The target is a Mor transcription activator domain-containing protein from Bacteroidota.

Target sequence: MATNQTLLNKRNQALFNEYAEMWGKQGMREDLIFEKLSEKYFLCRDTVYRIILKQSKTSKNHEDESGN

Starting antibody Fv, with the heavy chain (HC) and light chain (LC) each numbered sequentially: VH: EVQLVESGGGLVQPGGSLRLSCAASGYTFDDYHIHWVRQAPGKGLEWIGGILPGSGVTIFSPKFKGRFTISADTSKNTAYLQMNSLRAEDTAVYYCARWDFTDYLDYWGQGTLVTVSS VL: DIQMTQSPSSLSASVGDRVTITCRASSSSDISYLHWYQQKPGKAPKLLIYSNTNLQSGVPSRFSGSRSGTDFTLTISSLQPEDFATYYCQQYSGGFTFGQGTKVEIK

This is the structural model for those sequences.
């Protein structure tokens, strides 16, 4: 059923967007980010890490806000 | 072996612009952040900012916000530091370094010297 | 942001001496781990110790790290001629924060 894959894709994108906000905008250290995402999404840290890398490689980058 | 090689340094006048390159090899470029750190002659290390290359997500030290930008070209395994409105105090050796989602920098390039002469 | 204060700023020592460098964090509330880098003149910094106590691959066992509260210590048990360098501590809090460095000179 394509619906399950669509929901997983949406979850993974949401997870990555939160990573980008916490790291890129807030400067939160990675161990805290992984802890928060692991707790929120009920995923182990290794799975969170793999999702972040996959989404980073498959997404159009978020154009940096040059020094913003 | 992991290698990072900076290039593009040189002599530039105040108010000028310069783009530095960080060519990476020996690892999967998109798996790691790249960070820029500079060192003025006889001074300590100063972090500028970093990028997660695949996505283009960046972070900056507040000090450099607005004058410097960071980008990457994943097809060339290269990160860039664009420096604008350069001042004499920007004279430094500029390093790129790799970050493996930890809180330390495990591999550094050898640096490229930027001299801003008034 | 966490401020890192290293002491001493410089020191001179003889081959074979025990050398201790201290890095003090301005706040303990957000500190996780501290890292140490060695930089020889004209060279890039090189990771020496990560996460307070772990030696990076290829680093001699004469180097060690420890923590007590907000004080972090790098120790060289028996100084060698190749240990002439500047040493930096580093933490991550809103970005990378480096201590100001400790220059170790060999007599």
């Amino acid at each position: 059923m394509a619906t399950n894959q669509t929901l997983l894709n949406k979850r993974n994108q949401a997870l990555f967007n939160e990573y980008a906000e916490m790291w890129g905008k807030q400067g939160m250290r990675e161990d805290l980010i992984f802890e928060k995402l692991s707790e929120k999404y009920f995923l182990c840290r290794d799975t969170v890490y793999r999702i972040i890398l996959k989404q980073s490689k498959t997404s159009k980058n978020h154009e940096d806000e040059s020094g913003n | 072996e992991v290698q990072l090689v900076e290039s593009g340094g040189g002599l530039v006048q105040p108010g000028g612009s310069l783009r530095l390159s960080c060519a990476a090899s020996g690892y999967t470029f998109d798996d790691y952040h790249i960070h820029w750190v500079r060192q003025a002659p006889g001074k300590g290390l100063e972090w500028i900012g970093g990028i997660l290359p695949g996505s283009g997500v960046t972070i900056f030290s507040p000090k450099f916000k607005g004058r410097f930008t960071i980008s990457a070209d994943t097809s060339k395994n290269t990160a860039y530091l664009q420096m604008n409105s350069l001042r004499a105090e920007d004279t430094a050796v500029y390093y790129c370094a790799r970050w493996d989602f930890t809180d330390y920098l495990d591999y550094w390039g050898q640096g490229t010297l930027v001299t801003v002469s008034s | 942001d966490i401020q890192m204060t290293q002491s001493p700023s410089s020191l001179s020592a003889s081959v074979g001496d025990r050398v201790t460098i201290t890095c003090r964090a301005s706040s303990s509330s957000d500190i996780s781990y501290l890292h140490w880098y060695q930089q020889k003149p004209g060279k890039a910094p090189k990771l020496l110790i990560y996460s307070n106590t772990n030696l990076q691959s290829g680093v001699p066992s004469r180097f060690s790290g420890s923590r007590s509260g907000t004080d972090f210590t790098l120790t060289i048990s028996s100084l060698q001629p190749e240990d002439f360098a500047t040493y930096y501590c580093q933490q991550y809090s809103g970005g990378f924060t480096f201590g100001q460095g400790t220059k170790v000179e060999i007599k």

The structures and effects described here all come from computation, and none has been measured in the laboratory.

What does HC D30W do to the starting design, the first baseline?

Prediction: Affinity falls. Like Asp30, HC Trp30 rests against target Lys57, and it also reaches Leu53, but the pose shifts. New hydrogen bonds form to target Tyr49 and Glu30, while HC Asp31 loses its salt bridge to Lys57. The rearrangement probably costs more than the large ring adds.

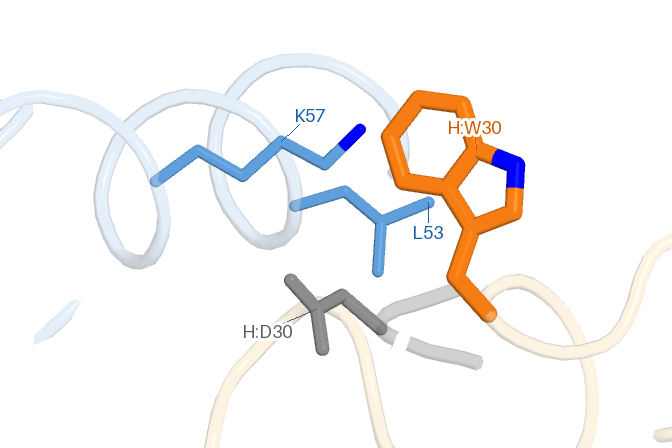
HC D30W with target Leu53 and Lys57; close-ups show the old side chain in gray, the new in orange and target residues in blue. Throughout, dashed lines are the polar contacts of just the one model drawn; the description keeps to bonds found in a majority of the models.

How do HC D30I, G54R and I59N fare together?

Prediction: Binding is much weaker, and the variant cannot be placed reliably. In the baseline, HC Asp30 meets target Lys57, HC Gly54 grazes Ser56 and Ser59, and HC Ile59 lies against Trp23 and Gly24. Polar asparagine may suit that last surface poorly, but the effects cannot be separated.

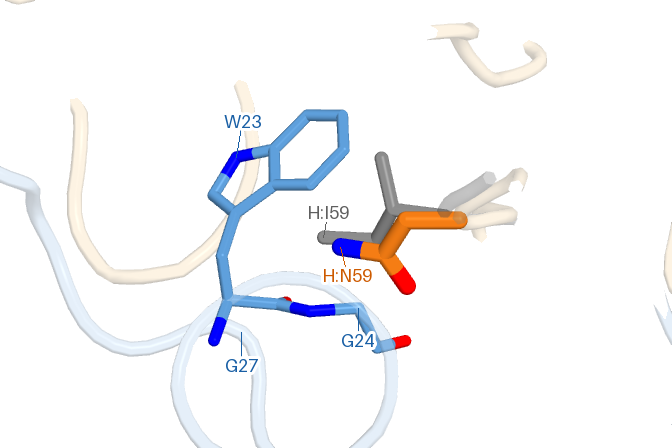
HC I59N, overlaid on the earlier pose, with target Trp23, Gly24 and Gly27.

What about HC G54L alone?

Prediction: The change is strongly deleterious, leaving no dependable pose. HC Gly54, in CDR-H2, only brushes the target near Ser56. Leucine may be too bulky there, or the loop may need glycine's backbone freedom.

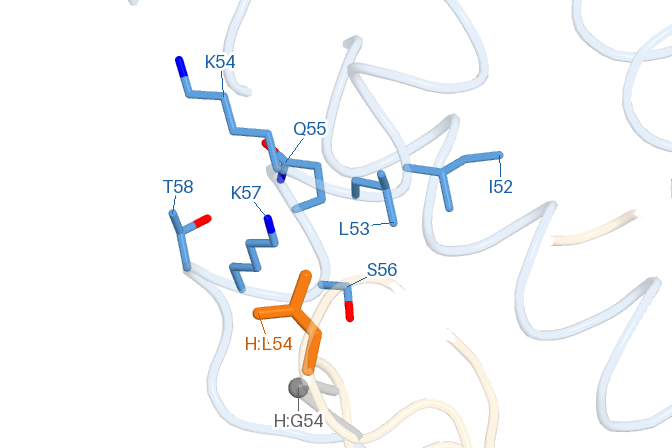
HC G54L, overlaid on the earlier pose, with target Ile52 through Thr58.

What happens with HC G50A and LC S32I?

Prediction: The variant scores far below the baseline, and its placement is uncertain. HC Gly50 sits at the edge of target Trp23, and LC Ser32 against target Arg29. Both changes add bulk, so either could crowd the interface.

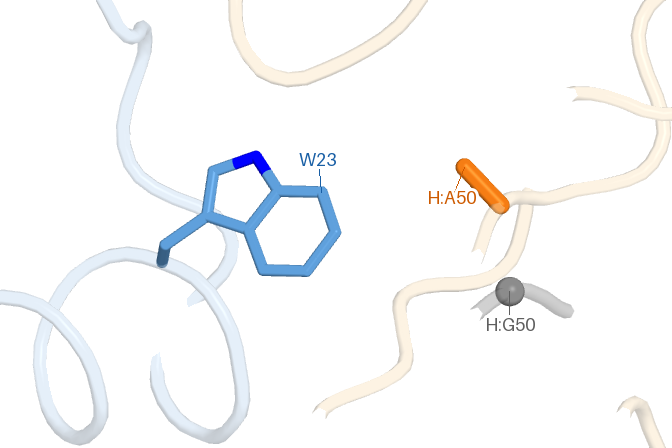
HC G50A with target Trp23.

What is the effect of HC P53T and T102N with LC G94M?

Prediction: Affinity rises, and this variant becomes the baseline. HC position 53 has no lasting target contact before or after, and HC Asn102 gives up threonine's faint touch on target Glu30. LC Met94 keeps glycine's backbone hydrogen bond to target Gly27. These contacts do not explain the gain.

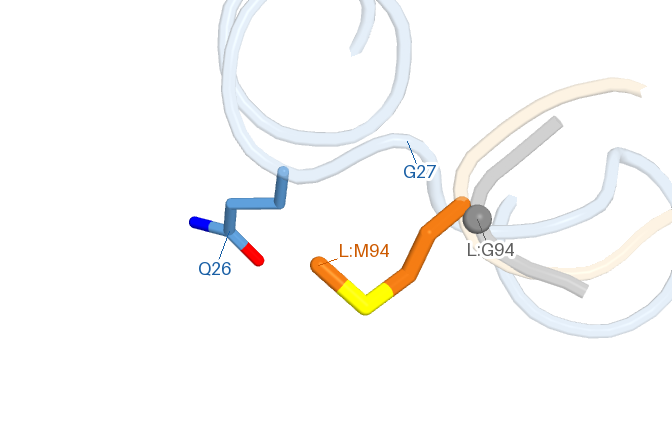
LC G94M with target Gln26 and Gly27.

How does HC G50P perform alongside LC D30E and M94L?

Prediction: The changes greatly destabilize the complex, and no trustworthy pose emerges. Proline constrains the HC backbone near target Trp23, glutamate lengthens the LC acid paired with target Arg29, and leucine replaces the residue bonded to target Gly27. Any of them could be responsible.

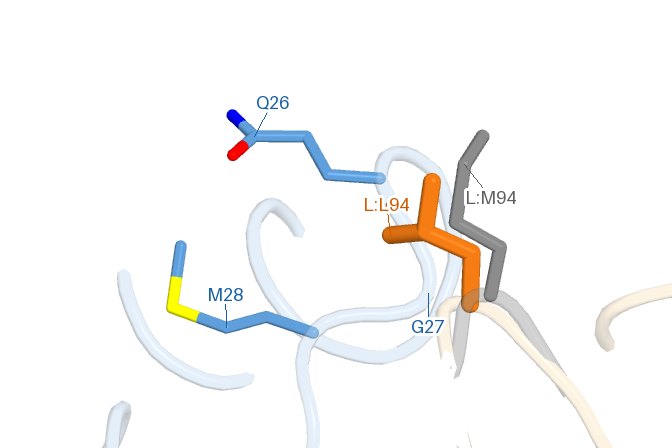
LC M94L, overlaid on the earlier pose, with target Gln26, Gly27 and Met28.

What follows from HC D31L and H33S?

Prediction: Binding is far weaker, with the pose in doubt. Leucine cannot reproduce HC Asp31's salt bridge to target Lys57. Serine is probably too short to replace HC His33, which hydrogen-bonds to target Tyr19 and leans on Trp23.

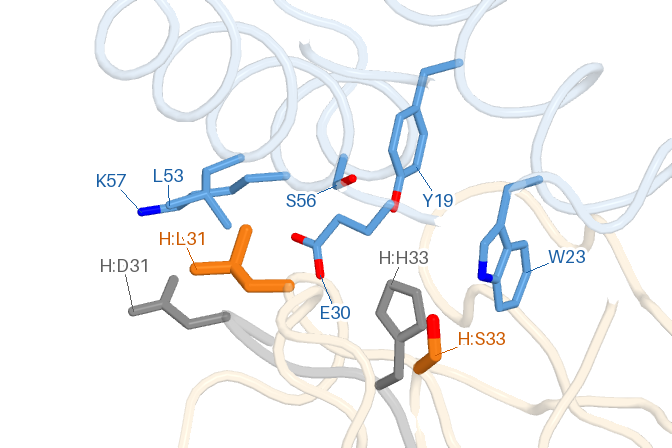
HC D31L and H33S with target Tyr19, Trp23, Glu30, Leu53, Ser56 and Lys57.

Where do HC D30G, L52Y and D103F leave the design?

Prediction: It scores well below the baseline and finds no convincing pose. Glycine removes a side chain touching target Lys57, and tyrosine enlarges the one against target Phe16 and Ser56. Phenylalanine removes an acid close to target Asp31, but that acid also adjoins the positive Arg29. No single cause stands out.

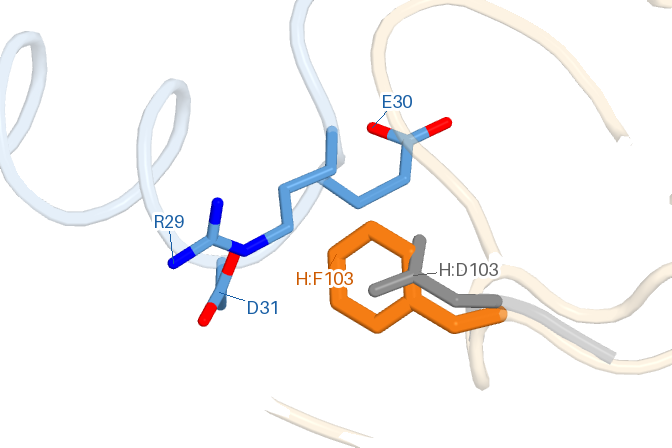
HC D103F, overlaid on the earlier pose, with target Arg29, Glu30 and Asp31.

How about HC G54E, G56N and I59V?

Prediction: Affinity falls sharply, and the binding geometry is unresolved. The two HC glycines skim the target from Ser56 to His62, and valine shortens the side chain covering target Trp23 and Gly24. Given HC G54L, a long side chain at 54 is a plausible cause.

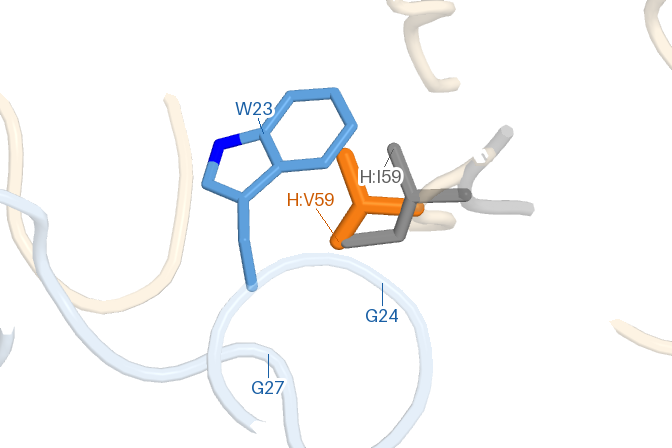
HC I59V with target Trp23, Gly24 and Gly27.

What do HC S55K and V57T do with LC G95R?

Prediction: The combination is highly deleterious and yields no reliable pose. HC Ser55 touches target Phe16 and hydrogen-bonds to Ser56, where lysine may not fit. Threonine brings a hydroxyl to HC Val57's nonpolar patch of target Phe16, Ala20 and Trp23, while LC Arg95 adds bulk near target Gly27.

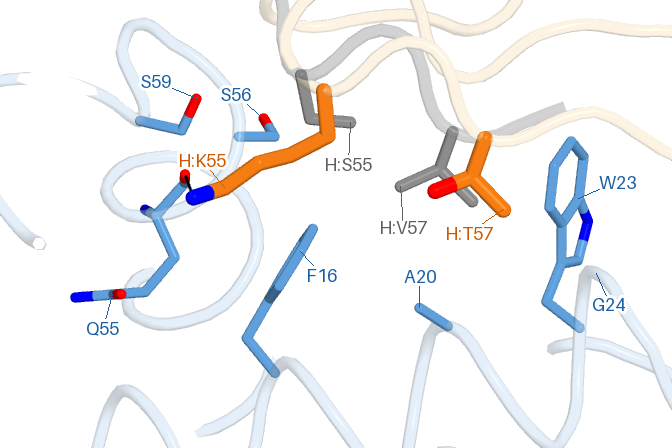
HC S55K and V57T with target Phe16, Ala20, Trp23, Gly24, Gln55, Ser56 and Ser59.

What comes of HC L52V and F101M plus LC Y92F?

Prediction: The complex is strongly destabilized, its pose uncertain. HC Phe101 nestles among target Tyr19, Glu30, Phe34, Tyr49, Ile52 and Leu53, a largely hydrophobic pocket that methionine may fill less well. However, HC Val52 also has less reach toward target Phe16, and LC Phe92 lacks tyrosine's hydroxyl for bonding to target Trp23.

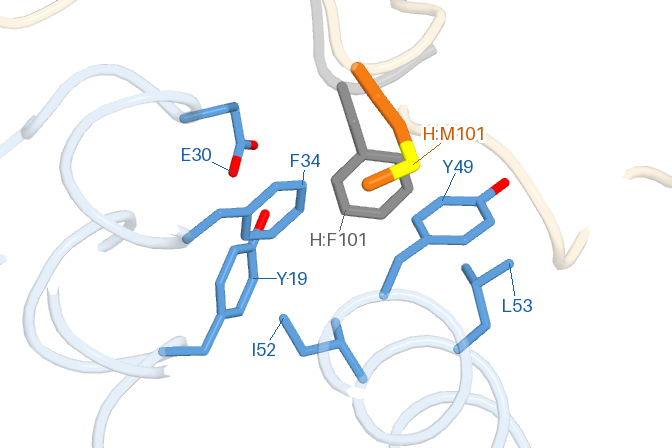
HC F101M, overlaid on the earlier pose, with target Tyr19, Glu30, Phe34, Tyr49, Ile52 and Leu53.

How do HC G54Y and F101Y compare with the baseline?

Prediction: They score far below it, without a credible pose. HC Tyr101 would bring a hydroxyl into the hydrophobic pocket, but the bulk at HC 54, near target Ser56, could account for the loss by itself.

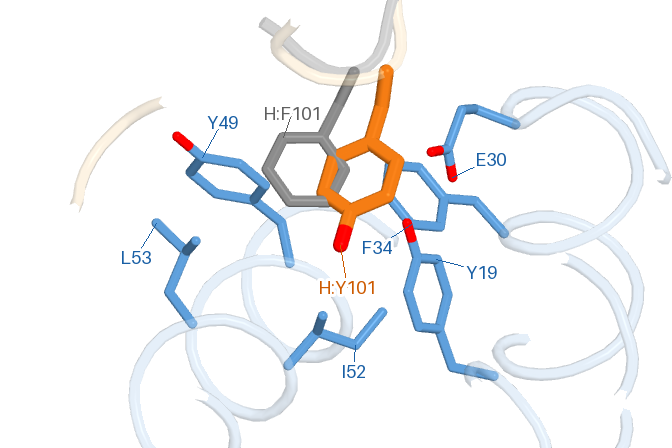
HC F101Y, overlaid on the earlier pose, with target Tyr19, Glu30, Phe34, Tyr49, Ile52 and Leu53.

What does HC W99L do?

Prediction: Binding is stronger, making this the new baseline. HC Trp99 presses against target Trp23 and Glu30, whereas leucine only grazes Glu30. Hydrogen bonds appear from HC Asp100 to target Tyr49 and from LC Tyr92 to the target Gly27 backbone. Removing the large ring may let the neighboring loops settle better.

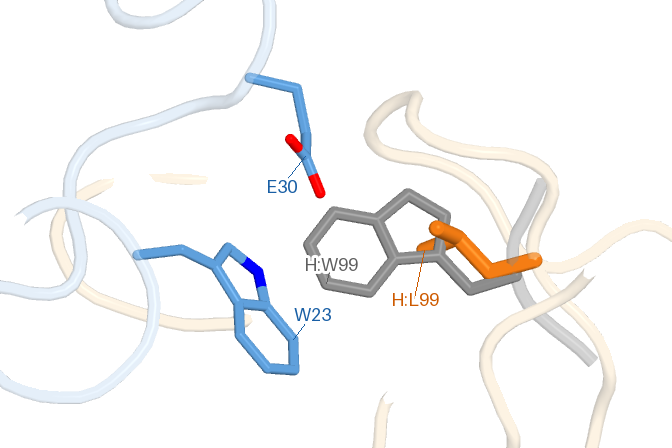
HC W99L with target Trp23 and Glu30.

What is the outcome of HC G54S with F101W?

Prediction: Affinity falls. HC Ser54 gains a hydrogen bond to target Ser56 and touches Lys57, while HC Trp101 meets the same pocket residues as phenylalanine. Elsewhere, the HC Asp100 bond to target Tyr49 and the LC Asp30 salt bridge to target Arg29 disappear. Both side chains seem to fit, but at a cost to other contacts.

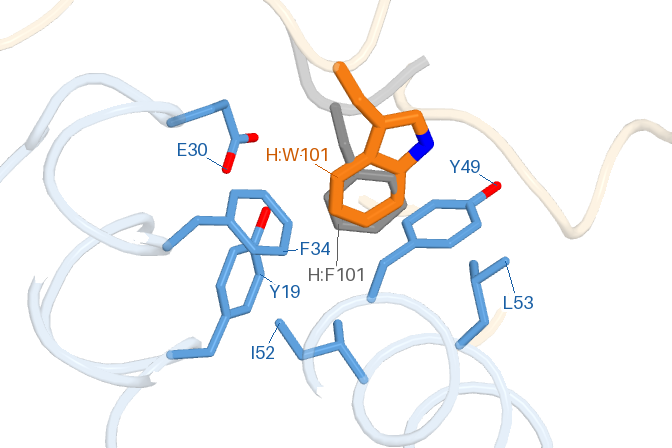
HC F101W with target Tyr19, Glu30, Phe34, Tyr49, Ile52 and Leu53.

What happens with HC D31W?

Prediction: The change is severely deleterious. Tryptophan still touches target Leu53 but loses aspartate's salt bridge to Lys57. HC Leu52 also lets go of target Phe16 and Ser56, and HC Ser55 loses a backbone bond to Ser56. The charge pair probably helps anchor this side of the interface.

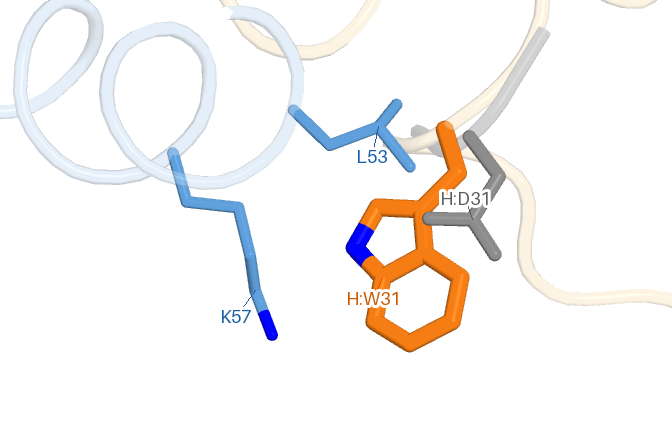
HC D31W with target Leu53 and Lys57.

How do HC L99K and LC L34V fare?

Prediction: They stabilize the complex and are carried forward. Where leucine hardly reaches target Glu30, HC Lys99 lies against it and forms a salt bridge. HC Asp103 gains a hydrogen bond to the Glu30 backbone, though the two bonds that came with HC Leu99 are lost. LC position 34 makes no steady target contact either way, so the new charge pair is the likelier cause, although it is not tested alone.

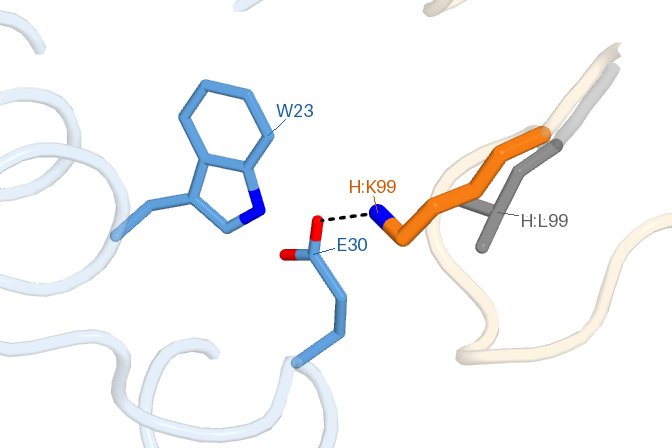
HC L99K with target Trp23 and Glu30.

What does reverting with LC M94G do?

Prediction: The change is neutral, and the baseline keeps methionine. Both residues make the backbone hydrogen bond to target Gly27, and with glycine LC Tyr92 gains contacts to target Trp23 and Met28. The methionine side chain appears to add little here.

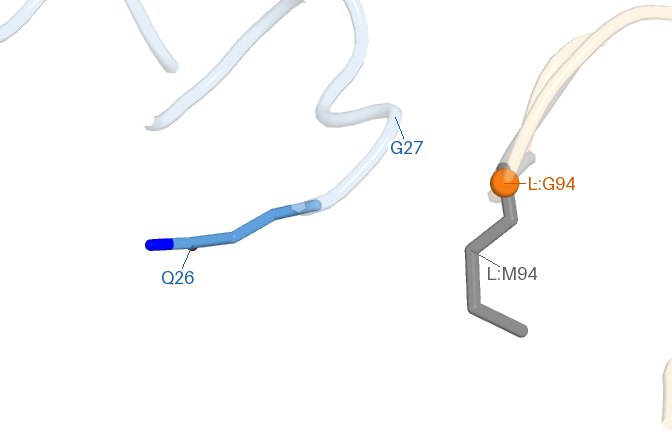
LC M94G with target Gln26 and Gly27.

What results from HC D103Y with LC D30Q and M94Q?

Prediction: Binding is much weaker. HC Tyr103 removes a like charge beside target Glu30 and Asp31, but leaves Arg29 and moves its hydrogen bond from the Glu30 backbone to that of Asp31. LC Gln30 keeps a backbone bond to target Arg29 but loses the salt bridge, and LC Gln94 loses the bond to target Gly27. These losses probably outweigh any relief of repulsion.

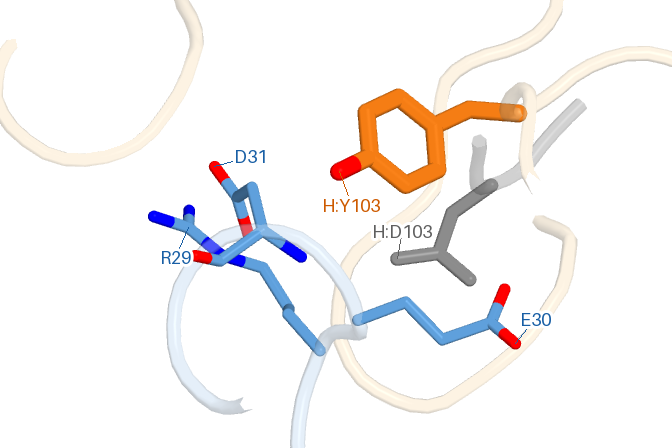
HC D103Y with target Arg29, Glu30 and Asp31.

The best design carries HC P53T, W99K and T102N with LC L34V and G94M. Its modelled interface is confident, and its predicted binding is far stronger than at the start.

Final sequence: VH: EVQLVESGGGLVQPGGSLRLSCAASGYTFDDYHIHWVRQAPGKGLEWIGGILTGSGVTIFSPKFKGRFTISADTSKNTAYLQMNSLRAEDTAVYYCARKDFNDYLDYWGQGTLVTVSS VL: DIQMTQSPSSLSASVGDRVTITCRASSSSDISYVHWYQQKPGKAPKLLIYSNTNLQSGVPSRFSGSRSGTDFTLTISSLQPEDFATYYCQQYSMGFTFGQGTKVEIK

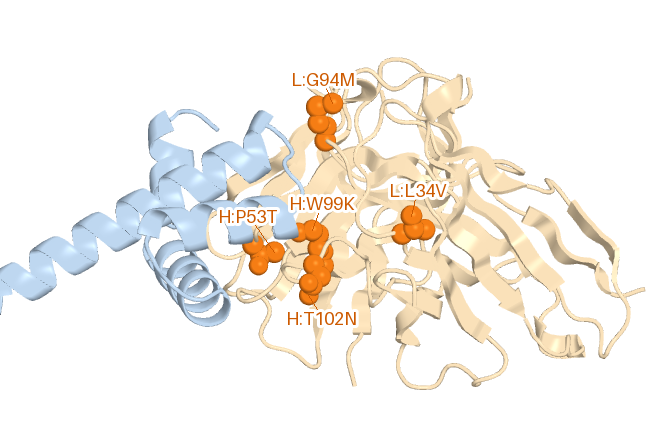
The whole final complex, with the target pale blue, the binder pale orange and side chains that differ from the start as orange spheres.

What does this target want from a binder?

The predictions favor a hydrophobic core flanked by complementary charges. HC Phe101 fills the pocket lined by target Tyr19, Phe34, Tyr49, Ile52 and Leu53. Nonpolar HC Leu52, Val57 and Ile59 cover the surface around target Phe16 and Trp23, while HC His33 and Ser55 hydrogen-bond to target Tyr19 and Ser56. At LC 94, the backbone bond to target Gly27 seems to matter more than the side chain.

The favored charge pairs are HC Asp31 with target Lys57, HC Lys99 with target Glu30, and LC Asp30 with target Arg29. The changes predicted to be deleterious on their own are leucine at HC 54 and tryptophan at HC 30 or 31, and leucine scores above tryptophan at HC 99. The predictions thus favor keeping glycine at HC 54, preserving the salt bridges and avoiding extra bulk around them. Most other preferences rest on combined changes and are less certain.